# Side-chain substitutions at a nanobody interface with a TfoX N-terminal domain

## The starting complex

The binder is a 126-residue nanobody (VHH), and its target is a TfoX N-terminal domain-containing protein from unclassified Chloroflexota. All structures and outcomes here come from computational prediction and assessment of the interface, not from measurement.

Target sequence: MPYNLNLAQRIREILGVRSGLIEKKMFGGVGFLINGNMSCGVLGNDLIVRVGPDRNVSALSQAFAMPFLAPGGKPMAGWVLVALEGLQNDQDLQRWVEQGNEYAQSLPEKK

Starting nanobody: EVQLVESGGGLVQAGDSLRLSCTASGRLPSNYGMAWFRQAPGKEREFVSVINWLTGSTDYADSVRGRFSISADSAKNTVYLQMNSLKPEDTAVYYCAVVHRMEIDDGVSGYKIDHWGQGTQVTVSS

Folding the sequences together gives this model.
Amino acid sequence: MPYNLNLAQRIREILGVRSGLIEKKMFGGVGFLINGNMSCGVLGNDLIVRVGPDRNVSALSQAFAMPFLAPGGKPMAGWVLVALEGLQNDQDLQRWVEQGNEYAQSLPEKK
Amino acid sequence: EVQLVESGGGLVQAGDSLRLSCTASGRLPSNYGMAWFRQAPGKEREFVSVINWLTGSTDYADSVRGRFSISADSAKNTVYLQMNSLKPEDTAVYYCAVVHRMEIDDGVSGYKIDHWGQGTQVTVSS
């Protein structure tokens, strides 16, 4: 499987039905977009979360958080990965997904 | 489970060349890539080079650009790092890695490290 379908379903259940939400198959995984801005998604067995550049350092300091790498091998500002081991509790997954949702909602709508 | 085996490390003199190889023990999906990282004593692991398994496109850290060359033989599940004009500061444990790329916006991609190799020591004496 290209990405963990159960994790995608758990994210779908947290996000529910809301205006501007689109689930989109993307190269390498699946993304959940709010008003055209990616909020979070699934890459393999990992959650990918758009926490925003202001929260990047604090998010990366949390257990099971890992950098999502830009070309050139440096952490991509505003993005983190969370290993499945840190998402077994639904409340932990919800906290991460809500972070991504809040940041994506703060951005101008993409056409 | 994918396992990675590096080889080709050793002790060489400044100015010498060395070729590392890394073979994956399982079939890699075409949307994966392979990369080299290195870790010098007392330093964090740093990116060296990456090759896209599907397109063959490559990228390099600035510190090695022009001296190192990455290539792949997909029939053998193997990636190579040709290291030329070696310097003492290239001394490190070199790790190969399988990377998984994801597009997050139109024309914008990043990646995660999916698997690490065990590493091979390269020592460059002055």
């Amino acid at each position: 499987m290209p990405y963990n379908l159960n994790l995608a379903q758990r994210i779908r259940e947290i996000l529910g039905v809301r205006s501007g939400l689109i689930e989109k198959k993307m190269f390498g995984g699946v993304g959940f977009l709010i008003n055209g801005n990616m909020s979070c998604g699934v890459l393999g067995n990992d959650l990918i979360v758009r926490v925003g550049p202001d929260r990047n350092v604090s998010a990366l300091s949390q257990a099971f958080a890992m950098p999502f790498l830009a070309p050139g091998g440096k952490p991509m500002a505003g993005w983190v990965l969370v290993a499945l081991e840190g998402l077994q509790n639904d409340q932990d997954l919800q906290r991460w997904v809500e972070q991504g949702n809040e940041y994506a909602q703060s951005l101008p709508e993409k056409k | 489970e994918v396992q990675l085996v590096e080889s080709g490390g050793g002790l060489v003199q400044a100015g010498d060349s060395l070729r590392l190889s890394c073979t994956a023990s399982g079939r890699l999906p075409s949307n994966y890539g392979m990369a080299w990282f290195r870790q010098a004593p007392g330093k964090e692991r740093e990116f060296v080079s990456v090759i896209n398994w599907l397109t063959g496109s490559t990228d390099y850290a600035d510190s090695v650009r022009g001296r190192f060359s990455i290539s792949a033989d997909s029939a053998k599940n193997t990636v190579y790092l040709q290291m030329n004009s070696l310097k003492p500061e290239d001394t490190a444990v070199y790790y190969c890695a399988v990377v998984h790329r994801m597009e997050i916006d139109d024309g914008v991609s990043g990646y995660k490290i999916d698997h690490w190799g065990q590493g091979t020591q390269v020592t460059v004496s002055s």

Numbering is sequential along each chain, without an antibody numbering scheme. CDR3 supplies most of the interface. Binder M102 and I104 lie against a largely hydrophobic target surface that includes M26, V30, M38, L43, I48 and W79. Binder E103 and Y111 form main-chain hydrogen bonds with target loop residues F27 and L69, respectively, while binder D105 and K112 form salt bridges with target K110 and D46. Outside CDR3, binder N31 meets target F27, and binder F47 and D59 meet the target loop around G72.

Substitutions always refer to the nanobody. Each mutant is compared with the parent sequence, the best design up to that point.

## The CDR3 backbone contacts and hydrophobic core

E103K+Y111L alters the residues that pair with the backbone of target F27 and L69; Y111 also packs against L69. The mutant ranks far worse, and no reliable complex is predicted. Lysine and leucine could in principle keep the main-chain bonds, so the charge reversal or the missing ring may disturb the CDR3 conformation.

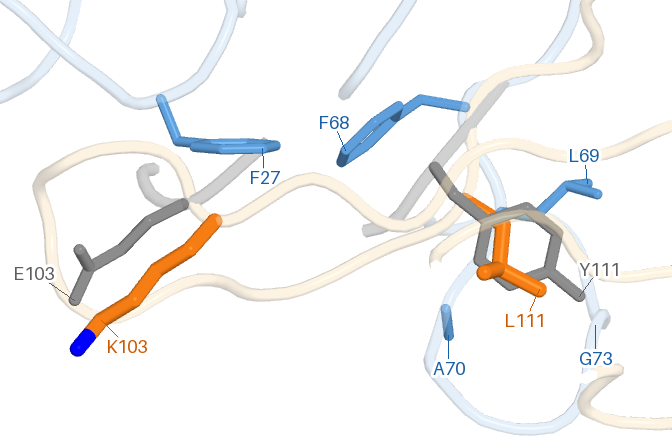
Y111L and E103K are shown near target F27, F68, L69, A70 and G73, with old side chains in gray, new ones in orange and target residues in blue. Throughout, dashed lines are the polar contacts of just the one model drawn; the text follows the consensus of the predictions, so the two can differ.

E103V+G110V combines a change at the partner of target F27 with one at a glycine that grazes target F68, L69 and M76. Predicted affinity is much lower, and the binding mode becomes uncertain. Valine restricts the backbone and adds bulk that the glycine site may not accommodate, although either substitution could be responsible.

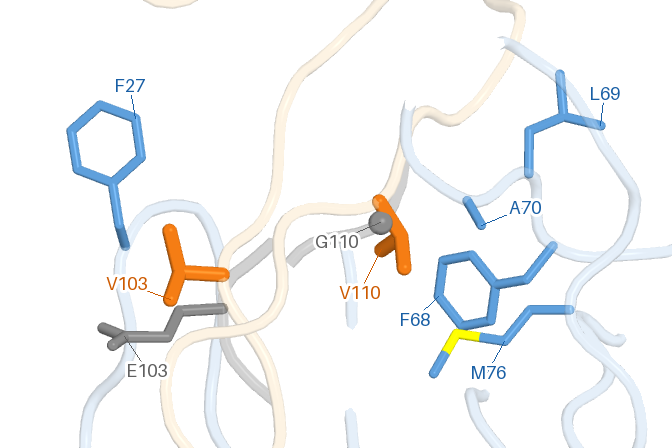
G110V and E103V are shown with target F27, F68, L69, A70 and M76.

M102N+Y111V replaces the methionine lying across target M26, G28, G29, V30, L43 and I48, along with the tyrosine on target L69. It underperforms severely in silico and cannot be placed with confidence. A short polar amide is probably a poor match for the nonpolar surface, and valine offers less packing area than tyrosine.

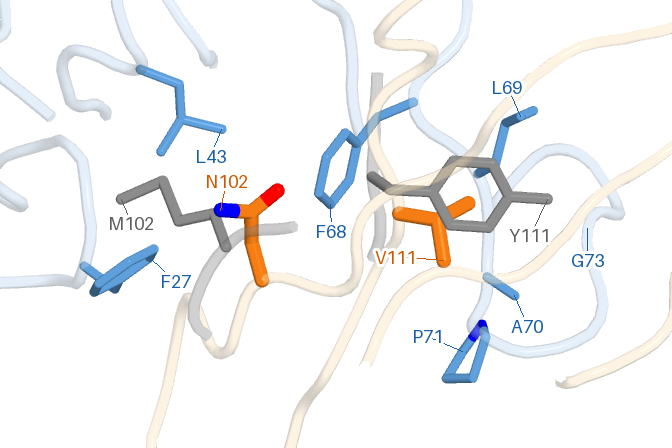
M102N and Y111V are shown with target F27, L43 and the loop around L69.

M102L+I104N changes the same methionine and the isoleucine that rests on target M38, F68, M76 and W79. This is a far poorer predicted binder, again without a dependable orientation. Asparagine would bring polar atoms into a hydrophobic patch, and leucine lacks the reach of methionine, but their effects cannot be separated.

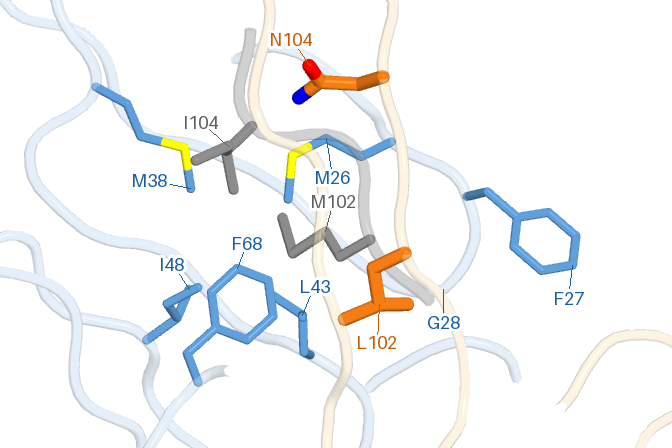
M102L and I104N are shown with target M26, F27, M38, L43, I48 and F68.

G110A+Y111F adds a methyl group beside target F68 and M76 and removes the hydroxyl from the ring on target L69. The mutant ranks much lower. A110 packs against F68 and M76, and F111 keeps the tyrosine's contacts with L69, but the nanobody shifts. Binder F37, I104 and D105 gain packing, while binder N31, F47 and H100 lose it with target F27, G72 and L43, respectively. Even small changes here appear able to displace the wider interface.

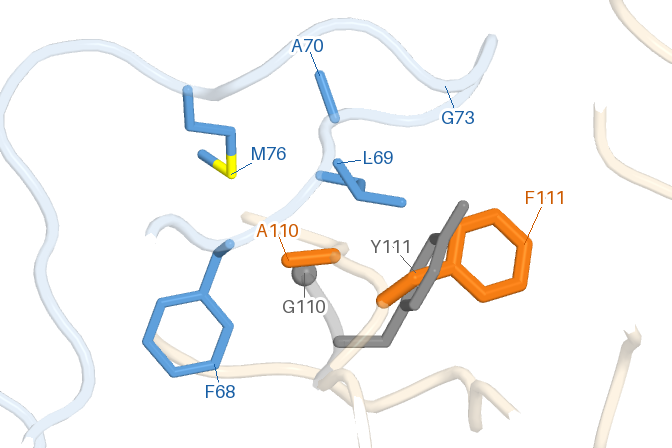
Y111F and G110A are shown with target F68, L69, A70, G73 and M76.

## The rim around target F27 and L43

In L54R+H100L, the original CDR2 leucine has no persistent target contact, whereas the CDR3 histidine packs on target L43 and hydrogen-bonds to the backbone of target G28. The mutant ranks better and becomes the parent sequence. R54 brushes target F27, and L100 makes only light contact with target L43 and G44. These contacts do not explain the gain, but they suggest that the histidine's hydrogen bond is dispensable.

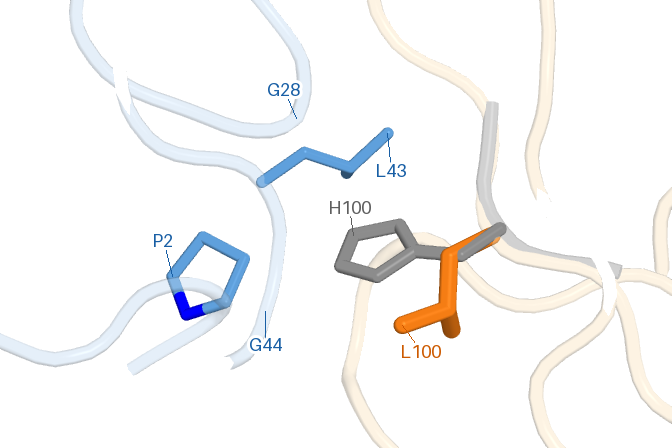
H100L is shown with target P2, G28, L43 and G44.

S30G+S109Y affects a CDR1 serine with no stable target contact and a CDR3 serine that skims target P71 and M76. Predicted affinity is lower. G30 remains out of contact and Y109 packs against target F27, while binder N31 loses its packing on target F27 and G28. The new ring may compete with CDR1 for this loop.

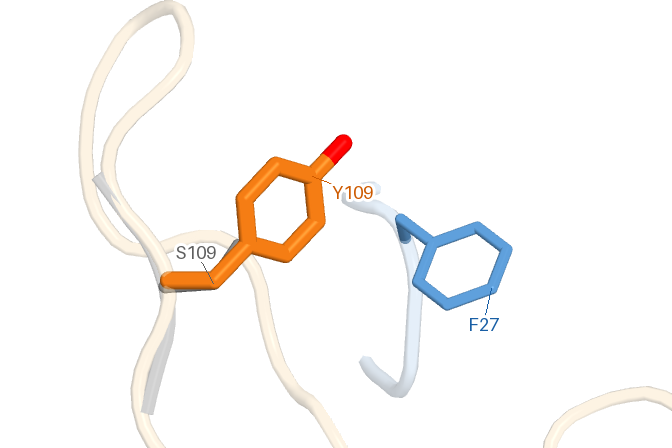
S109Y is shown with target F27.

## The CDR3 salt bridge and neighbouring side chains

L100N+D105Q replaces the leucine near target L43 and G44 and the aspartate paired with target K110. The mutant ranks far worse. N100 packs on L43, and Q105 hydrogen-bonds to target R50 and the backbone of target G36 and M38. Binder D106 takes over the salt bridge, and binder N31 loses target G28. The rearranged polar contacts may not make up for the charge lost at 105, though N100 could also contribute.

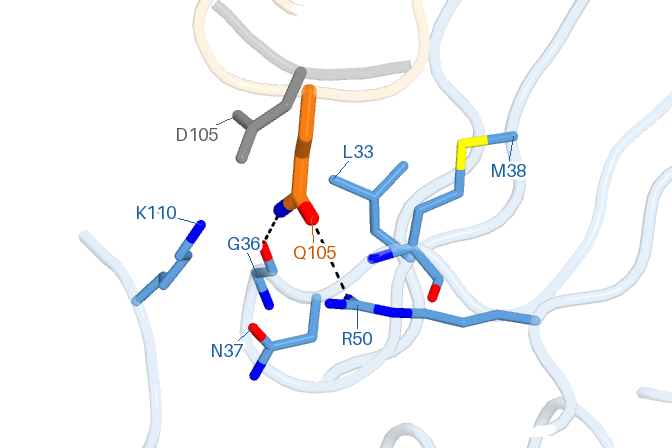
D105Q is shown with target G36, N37, M38, R50 and K110.

M102F+V108T changes the central methionine, which in this parent also reaches target F68, and a valine at the edge of target M76. It underperforms in silico. F102 gains target M38 but loses V30, and T108 lightly touches target P71 and M76. Despite new contacts by binder F37, E103 and D105, binder I104 loses target M38 and M76, and binder N31 loses target G28. The rigid ring may crowd I104.

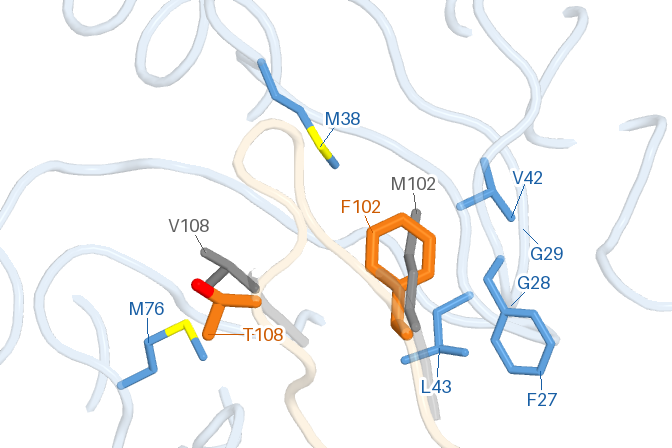
M102F and V108T are shown with target F27, G28, G29, M38, L43 and M76.

R101F+V108S replaces an arginine packed against target F27 and the valine bordering target M76. Predicted affinity is much higher, and both substitutions enter the parent sequence. F101 only grazes target F27, G28 and L43, and S108 stays marginal to M76. Elsewhere, binder D59 gains packing on target P71, binder E103 packs on F27, and binder D105 bonds to the backbone of target M38, although binder I104 loses M76. The benefit may be indirect, through a better-seated CDR3, and cannot be assigned to either substitution alone.

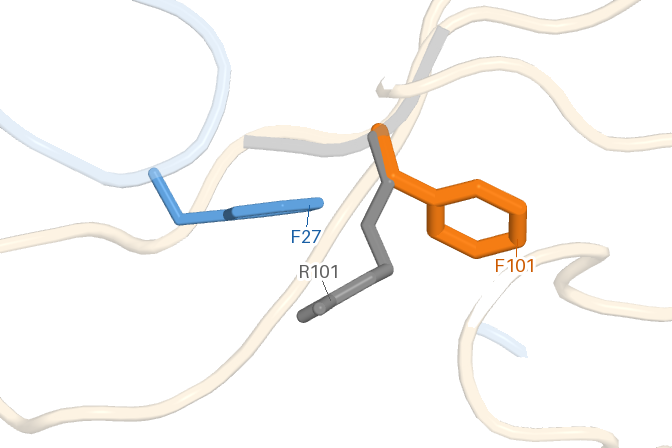
R101F is shown with target F27.

## The core and the target loop from L69 to G72

M102F+I113F places aromatic rings at the central methionine and at the isoleucine that packs on target L69. The result is a much poorer predicted binder. F102 adds target G28 and M38 to the methionine's contacts, and F113 stays on L69, but binder Y111 loses its packing on target P71. Both mutants containing F102 rank lower, suggesting that fit matters more here than bulk.

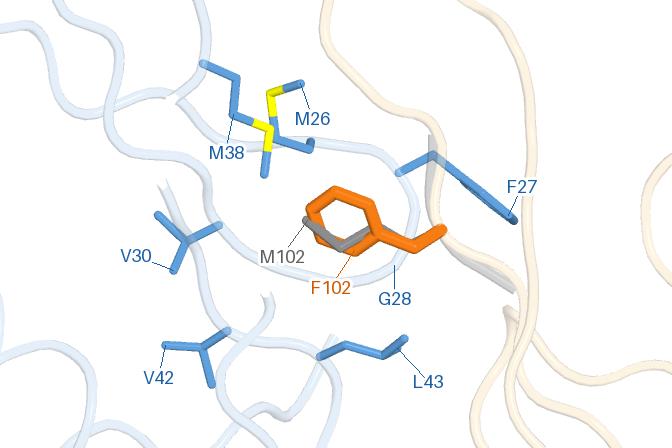
M102F is shown with target M26, F27, V30, M38 and L43.

V50Y+I113L alters a CDR2 valine in slight contact with target P71 and the isoleucine on target L69. The mutant ranks lower. Y50 remains peripheral and L113 keeps L69, yet binder Y111 again loses P71. Isoleucine at 113 may help position this part of CDR3, though neither of its replacements is tested alone.

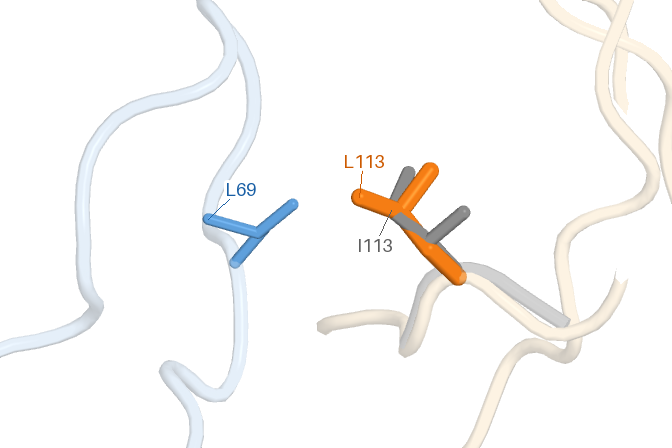
I113L is shown with target L69.

## Position 101 and the polar contacts

F101D+D105Q changes the ring bordering target F27, G28 and L43, and an aspartate that now forms salt bridges with both target R50 and K110 and contacts target M38. It ranks worse. D101 keeps the same light contacts, while Q105 packs on target N37 and hydrogen-bonds to R50 and the backbone of target G36 and M38. Binder D106 again pairs with K110, binder I104 regains target M76, and binder Y111 loses target P71. A neutral amide probably suits this basic site less well than a carboxylate.

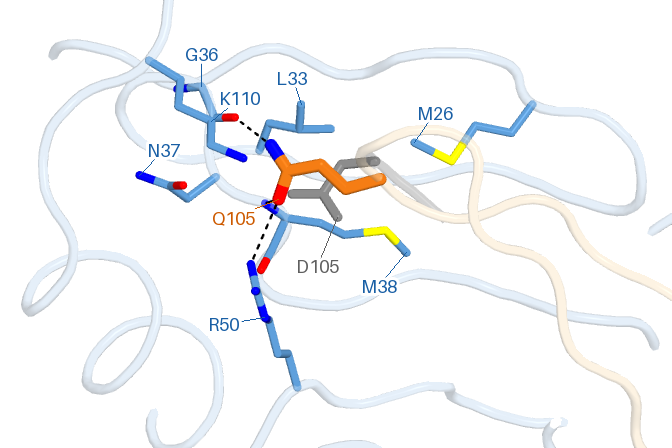
D105Q is shown with target G36, N37, M38, R50 and K110.

D59L+F101N replaces the same peripheral ring and the CDR2 aspartate that packs on target P71 and hydrogen-bonds to the backbone of target G72. Predicted affinity is lower. L59 retains P71, but its side chain cannot form the hydrogen bond, a plausible cost. N101 touches the same residues as phenylalanine, and binder M102 gains target G28.

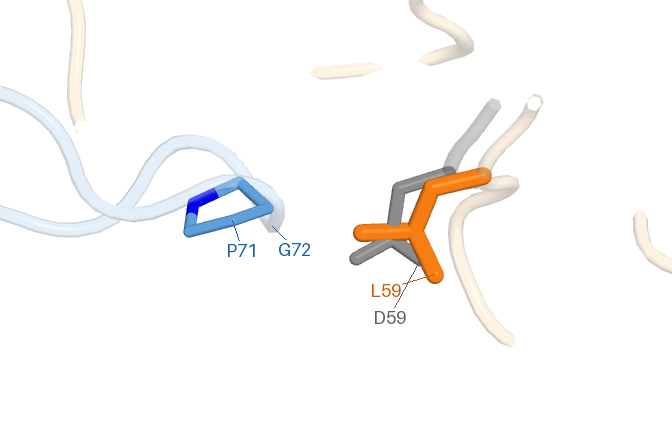
D59L is shown with target P71 and G72.

## The rim and core beside target F27

R54N+L100E changes the arginine, now packed on target F27, and the leucine skirting target L43 and G44. The mutant ranks about the same, and the parent sequence is retained. N54 still packs on F27, and E100 adds a light contact with target P2. Both positions seem to allow some variety, unless opposing effects cancel.

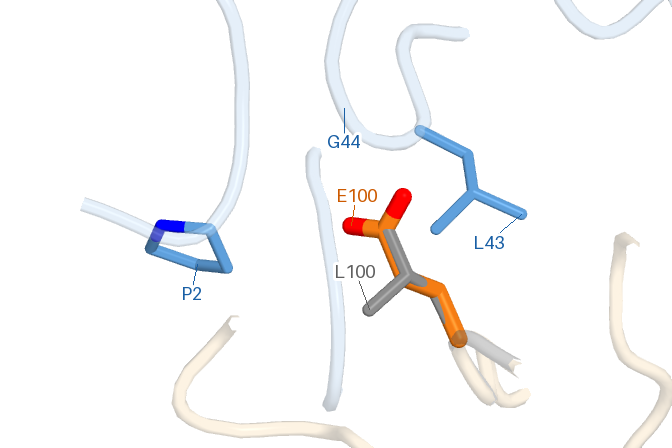
L100E is shown with target P2, L43 and G44.

F101V+M102I puts β-branched residues in place of the ring near target F27 and the methionine spanning target M26, G29, V30, L43, I48 and F68. It underperforms by a wide margin in silico. V101 makes no lasting contact, and I102 keeps only L43 and F68. Binder N31, R54 and D59 also lose packing on target G28, F27 and P71, respectively. Isoleucine is probably too short to span the methionine's site.

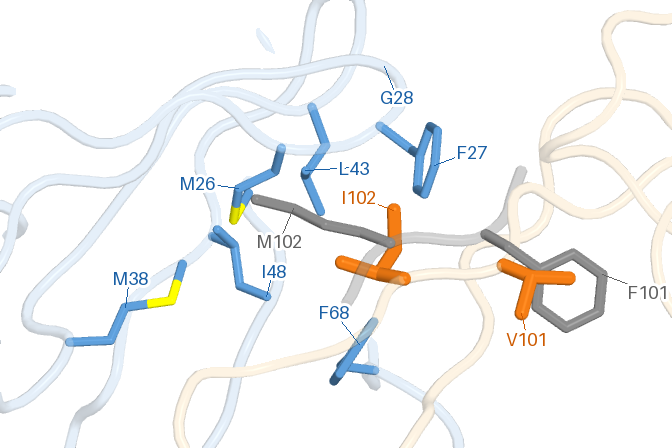
M102I and F101V are shown with target M26, F27, M38, L43, I48 and F68.

## What the target favors

The best design carries L54R+H100L+R101F+V108S. It ranks far better than the starting design, and its interface is predicted with confidence.

Final nanobody: EVQLVESGGGLVQAGDSLRLSCTASGRLPSNYGMAWFRQAPGKEREFVSVINWRTGSTDYADSVRGRFSISADSAKNTVYLQMNSLKPEDTAVYYCAVVLFMEIDDGSSGYKIDHWGQGTQVTVSS

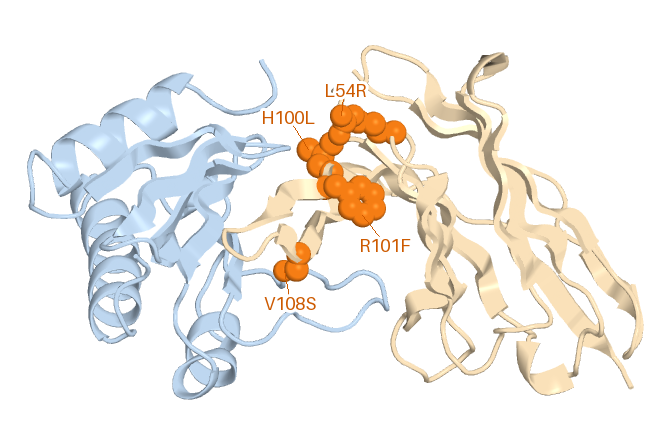
The whole final complex is shown with the target in pale blue, the binder in pale orange and side chains that differ from the start as orange spheres.

Because every mutant carries paired substitutions, preferences at single positions are inferences. The predictions favor a long, flexible, nonpolar methionine at binder position 102 and a hydrophobic isoleucine at 104 against the target's nonpolar surface. They favor keeping binder E103 on the backbone of target F27, and binder G110, Y111 and I113 along the target loop around L69. Aspartate suits binder position 105, facing target R50 and K110, and position 59, beside target G72. The salt bridge from binder K112 to target D46 persists but is untested.

The predicted gains come from the rim, where binder positions 54 and 100 appear tolerant and F101 with S108 is the preferred combination. The predictions argue against polar, branched or aromatic replacements for M102, a polar residue at 104, added bulk at 109 or 110, and loss of the negative charge at 105.